# Fitting a minibinder to an LCCL domain-containing protein

A surface built from an exposed tryptophan and a run of small side chains offers a binder little to grip. The binder must cover its nonpolar atoms closely without crowding the backbone or stranding polar groups. This was the problem posed by a site on an LCCL domain-containing protein from Orbiliaceae.

The target sequence, possibly one domain of the protein: MSAPSDMTVANITGKYAMNSKGCKNTDEILKGQGIGWGKRTALSVAPVTITITQTKPADGSAEVLQVESVALKVISSSETIILDGETRKSVHPLWGNITLSAKKIKIADISAETLKEGPWLGEEVIEVIAENETDVKSAKWTAVQIWGFQTINGEHRYFRRVRLTHSGEPIDGHMLYDYSPIDA

The starting minibinder, of 71 residues: DNDDDKYMMILTAKDPKARLYRVDEGGKREFLAVIDGDDPNSLDKIDKYRDKYPGLEFYLLEEDGNLIRVA

Folding the sequences together gives this model.
Amino acid sequence: MSAPSDMTVANITGKYAMNSKGCKNTDEILKGQGIGWGKRTALSVAPVTITITQTKPADGSAEVLQVESVALKVISSSETIILDGETRKSVHPLWGNITLSAKKIKIADISAETLKEGPWLGEEVIEVIAENETDVKSAKWTAVQIWGFQTINGEHRYFRRVRLTHSGEPIDGHMLYDYSPIDA
Amino acid sequence: DNDDDKYMMILTAKDPKARLYRVDEGGKREFLAVIDGDDPNSLDKIDKYRDKYPGLEFYLLEEDGNLIRVA
């Protein structure tokens, strides 16, 4: 399902259902993040939906994304993401202890060529950087994601690219979403 | 009765397998197939069973024996 043709990262408020046929290397990325085959396979067959509410505070402080995710029919998460670039700790039901930062950046400032592939629509994208907080049993990883909109098969689509750095070669993937209005 | 039969796939994590069963009206499971999670084609094979059995249910079996429906 297309998003409105004028939608950009200025406001991504909406409901997004992951379109598994339009995704690439999601299993490989989860594996590199230490997620076991059972959970990865469950996630590959389960409906995954996210609801995003983006607000711009009246006092001019950084924009906020409220992200509500539902997977596995019984697992949900609620995250508040502040687009100020500051690193914050979080505990995620899938990834455990992580740090996360997020900010809007210009498309030209995307550092990795595989994350730039597109074209990305609009002037800006959202960069999200997550890292696990390792213990003695976990291998370190860093996931850099770019969130924005691309034209996919002639349609204006919410799209995410991911580059995972871990103990092996970096893994590049992407995720395609089907849009619907929150009120629908 | 074939019309009343249901199909389920049980996923395990430690011994990574997807096991396909037919379940009759009485809840009795008949094992039909197993997919090895180490198979590089495992997800593609699972997708083929999803196409073959549109009502296929998926469950995750936790180490404590708890069976959680995931799809």

The site centred on a helical stretch carrying target W37, G38, T41, A42, S44 and V45, beside target L72, K73 and V74. Each candidate was made from the best design so far, called the reference, and compared with it. All structures and outcomes came from computation, and none was measured in the laboratory.

## The binder's sheet and the target's helix

The first candidate combined A18Y with R69Q and was predicted to bind more weakly. Binder A18 had rested against target W37, while binder R69 lay near the like charge of target K73. The model could not place the variant reliably, so crowding of the tryptophan by tyrosine remained a conjecture.

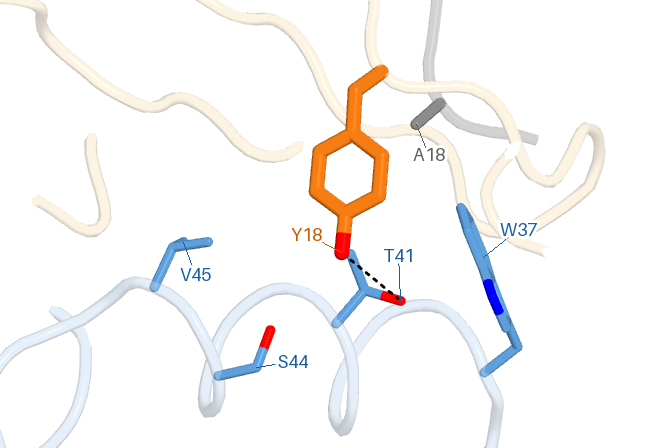
A18Y is shown with target W37, T41, S44 and V45, with the old side chain gray, the new one orange and target residues blue. Here and below, any dashes link polar atoms that lie close in one sampled model; a bond that most other predictions lack is treated as absent in the text.

A13I with S42Y was predicted to be neutral. Binder loop residue 13 only grazed target G38 in either form. On the binder's helix, S42 had skimmed target W37, whereas tyrosine lay against target W37 and T41 and hydrogen-bonded to target D27. Losses may have offset these gains: binder L43 left target T41, and binder V70 exchanged target L72 for V74. Neither edit was kept.

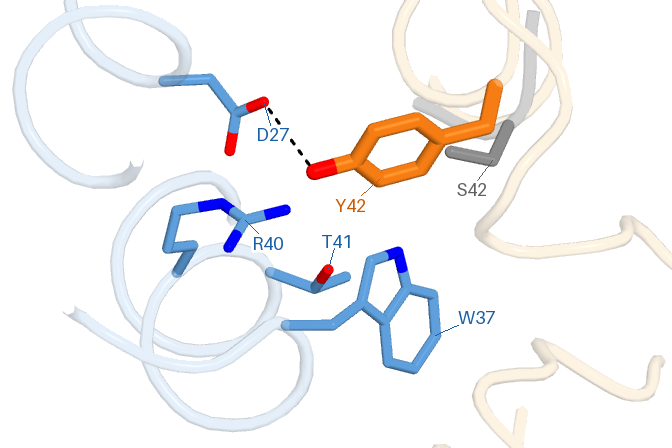
S42Y is shown with target D27, W37, R40 and T41.

Together, V70Q and A71I made binding far less likely, by the model. Binder V70 had covered target A42 and L72, and the terminal A71 had met target V45. No dependable complex emerged. A polar amide may have suited this nonpolar patch poorly, or isoleucine may have been too bulky.

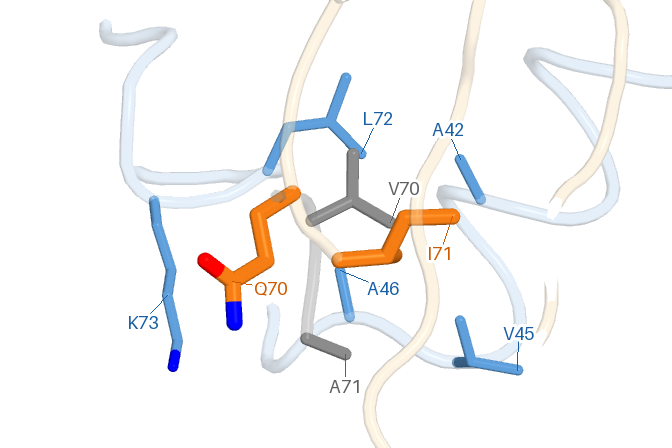
V70Q and A71I, laid onto the earlier design's pose, are shown with target A42, V45 and L72.

The pair A13L and I46L was predicted to be deleterious. Binder A13 had only brushed target G38, as binder I46 had target W37, T41 and V45. These faint contacts did not explain the loss, and the new arrangement was uncertain.

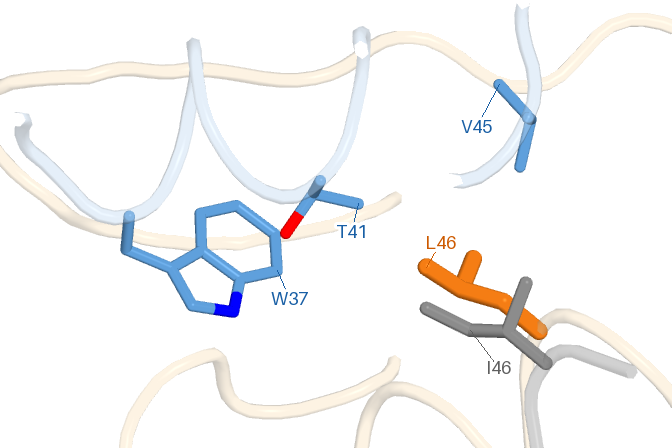
I46L is shown with target W37, T41 and V45.

For L11F with A18E, the model predicted weaker binding. L11, on the binder's first strand, had fitted against target T41 and A42, and binder A18 against target W37. An oversized ring or a charge beside the tryptophan could have been responsible, but no reliable structure distinguished them.

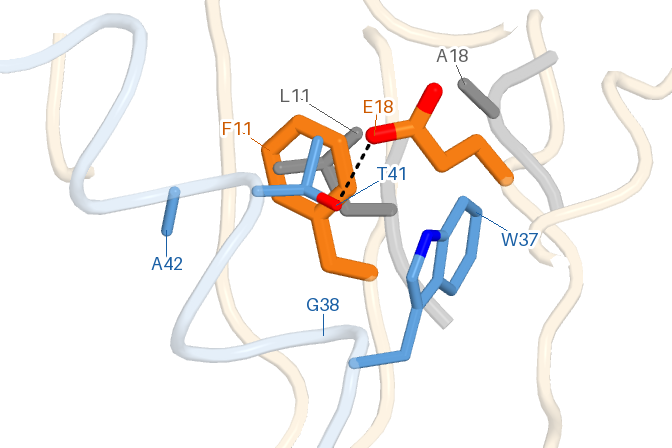
L11F and A18E are shown with target W37, G38, T41 and A42.

L11V with F58Y was also predicted to bind more weakly, and its placement was unresolved. Valine shortened the side chain that had reached target T41 and A42, while tyrosine added a hydroxyl to the ring that had covered target V45. Either might have spoiled a close nonpolar fit.

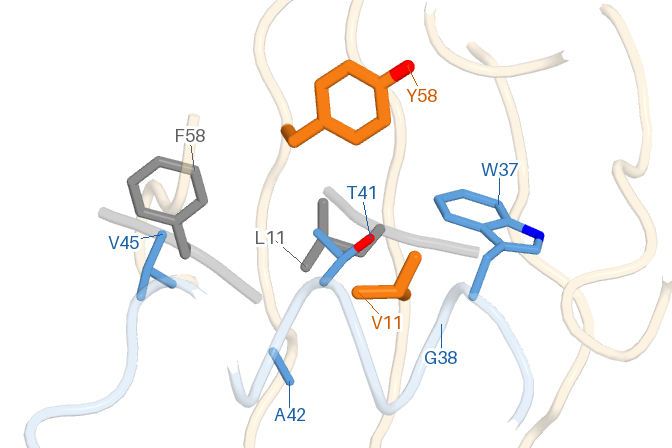
L11V and F58Y are shown with target T41, A42 and V45.

The candidate carrying L11I and R69Q was predicted to bind more tightly and became the reference. Isoleucine kept the contact with target T41 and met target G38 in place of A42. Glycine leaves the backbone exposed, which may have suited a side chain of leucine's size with different branching. Glutamine lightly touched target L72 and K73 and removed the positive charge near that lysine. Neither edit could be credited alone, particularly as R69Q had also appeared in the first candidate.

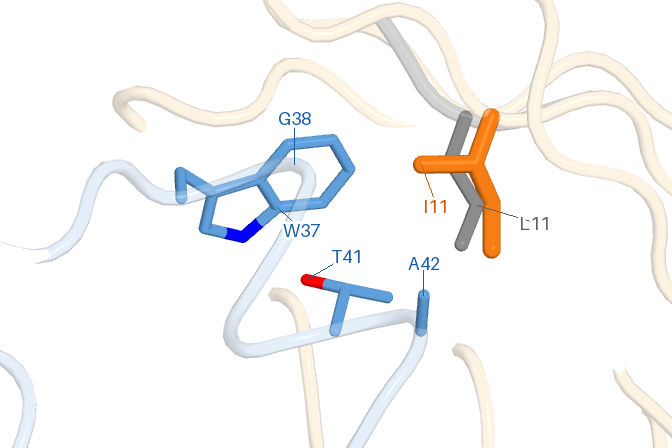
L11I is shown with target W37, G38, T41 and A42.

## The binder's helix and C-terminal segment

I46L with V70F was predicted to be deleterious. In the new reference, binder I46 lay against target W37, and binder V70 still covered target A42 and L72. Phenylalanine may have overfilled that space, although the model offered no trustworthy arrangement.

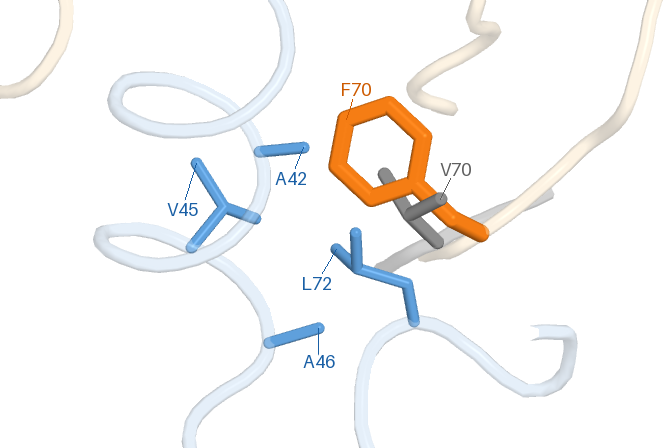
V70F is shown with target A42, V45, A46 and L72.

Pairing I46L with R50A gave a candidate predicted to bind far more weakly, with no settled position on the target. Binder R50 had leaned on target V45, a contact that alanine was probably too short to keep. Every candidate containing I46L had lost ground, suggesting that isoleucine's shape mattered near target W37, though the edit was never tested alone.

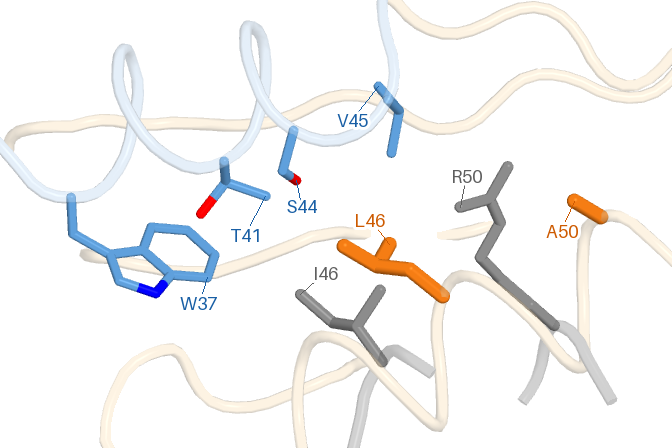
I46L and R50A are shown with target W37, T41, S44 and V45.

With G37F and R50Y, the design was less likely to bind, by the model, and it docked differently. Binder G37 had grazed target W37, but phenylalanine sat on target A42 and L72. Binder residue 50 moved from target V45 to W37. The new rings thus found partners, but in a less favorable arrangement.

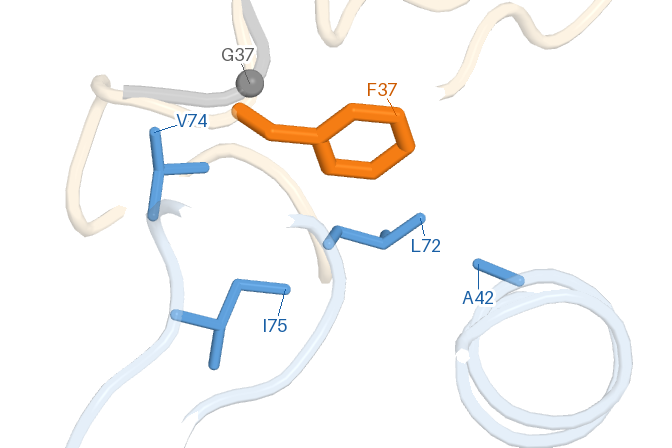
G37F is shown with target A42, L72, V74 and I75, with the old binder laid onto the new pose.

I11Y with A71V was predicted to weaken binding. Binder I11 had nestled against target G38 and T41, and binder A71 against target V45. The new contacts could not be established, but the result echoed the L11F candidate and suggested limited room for a ring at position 11.

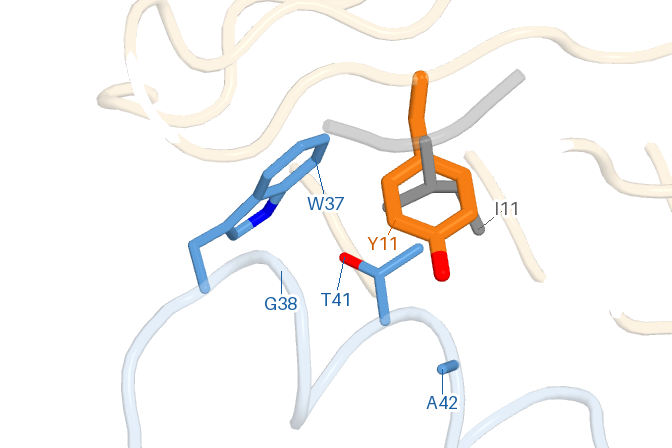
I11Y is shown with target W37, G38, T41 and A42.

The edits R50L and I68F were likewise predicted to be deleterious. They replaced binder side chains that had met target V45 and V74, respectively, and yielded no convincing complex. Added hydrophobicity was apparently insufficient, even opposite two valines.

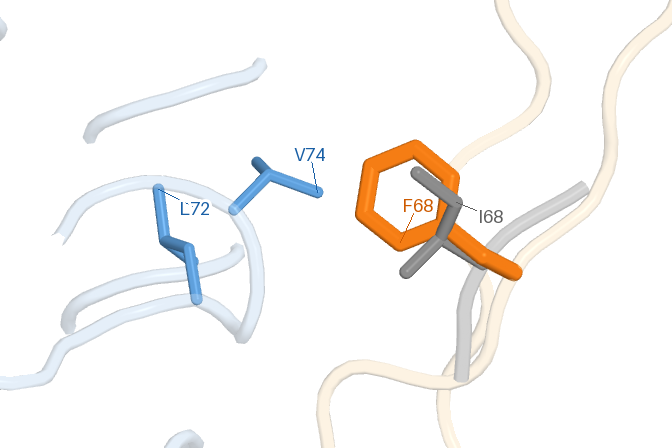
I68F is shown with target L72 and V74.

L60K with V70L left predicted binding about the same and was not retained. Binder L60 had only skimmed target G38, and lysine found no lasting partner. Binder L70 kept target A42 and reached V45 and K73 in place of L72. Meanwhile, binder L43 gained target S44, binder I68 shifted from target V74 to K73, and binder A71 lost target V45. Contacts seemed to have been redistributed without net benefit.

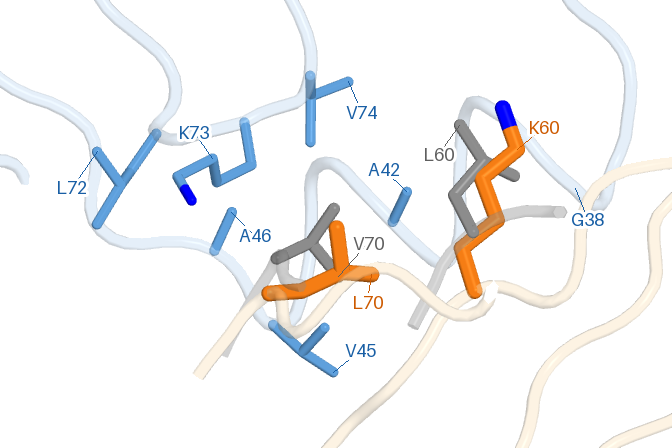
V70L and L60K are shown with target G38, A42, V45, L72 and K73.

## Around target S44 and W37

The candidate with D47H and A71N was predicted to bind far more tightly and became the reference. Binder D47 had lacked a stable partner, whereas histidine hydrogen-bonded to target S44. Binder R50 traded its packing against target V45 for a hydrogen bond to the S44 backbone. Binder N71 only brushed target V45 and P47, where alanine had rested on V45. The new hydrogen bonds were a plausible source of the gain, although the edits were not separated.

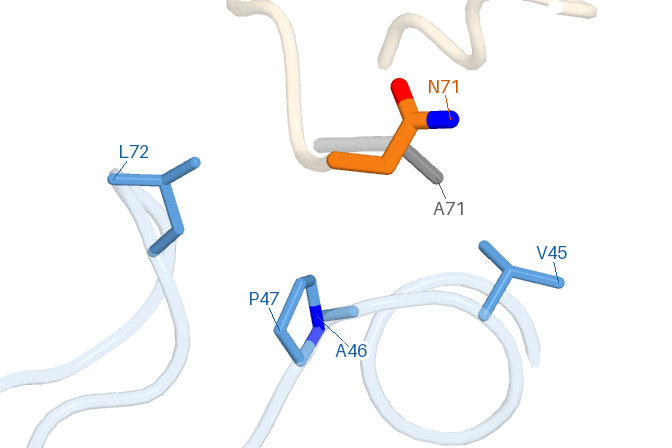
A71N is shown with target V45, A46, P47 and L72.

T12D with S42N was predicted to be beneficial, and both were carried forward. Binder residue 12 remained at the fringe of target W37. Binder S42 had by now both packed against and hydrogen-bonded to that tryptophan, and asparagine kept only the bond. Binder I46 also lost its packing there, while binder L60 settled onto target G38 and A42. Closer seating of the sheet may have outweighed the losses.

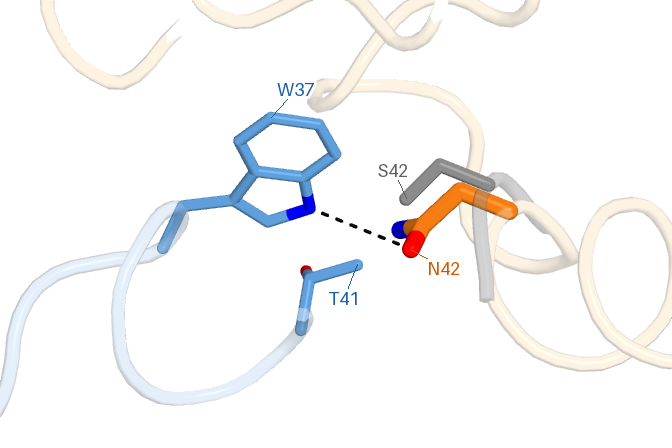
S42N is shown with target W37 and T41.

P16K with D44A was predicted to be neutral, leaving the reference unchanged. Lysine lay against target W37 as proline had, presumably through its methylene groups. Binder residue 44 made no persistent contact in either form, and a new contact between binder I11 and target A42 brought no evident advantage.

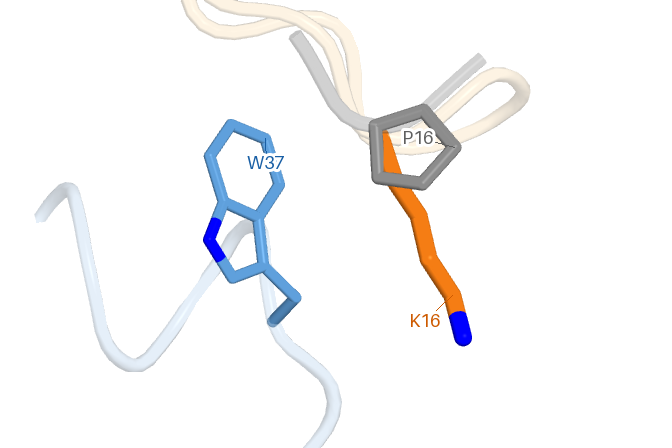
P16K is shown with target W37.

## The whole interface

The best design carried L11I, T12D, S42N, D47H, R69Q and A71N. It was predicted to bind far more tightly than the start, with a confidently modelled interface.

Its sequence: DNDDDKYMMIIDAKDPKARLYRVDEGGKREFLAVIDGDDPNNLDKIHKYRDKYPGLEFYLLEEDGNLIQVN

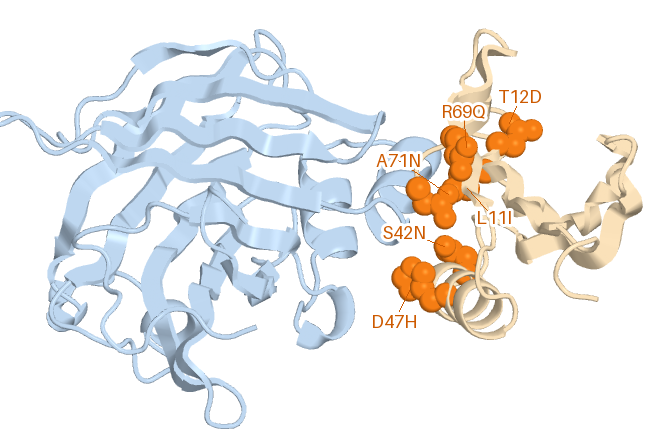
The final complex is shown with the target pale blue, the binder pale orange and side chains that differ from the start as orange spheres.

The predictions favored a closely fitted nonpolar centre: binder I11 against target W37, G38 and T41, binder L60 against target G38 and A42, and the ring of binder F58 against target V45. Aliphatic side chains extended it, with binder P16 on target W37, binder L43 on target D27 and T41, binder I68 on target K73, and binder V70 on target A42 and V74. Lysine at 16 or 60 and leucine at 70 were tolerated in the pairs tested.

Around this centre, the model preferred hydrogen-bonding groups, with binder H47 facing target S44 and binder N42 facing target W37, along with an uncharged residue 69 near target K73. It disfavored candidates with aromatic rings at binder positions 11, 18, 68 or 70, valine at 11, leucine at 46, glutamine at 70, branched nonpolar residues at 71, or replacements of R50. Because edits came in pairs, each of these preferences remained an inference.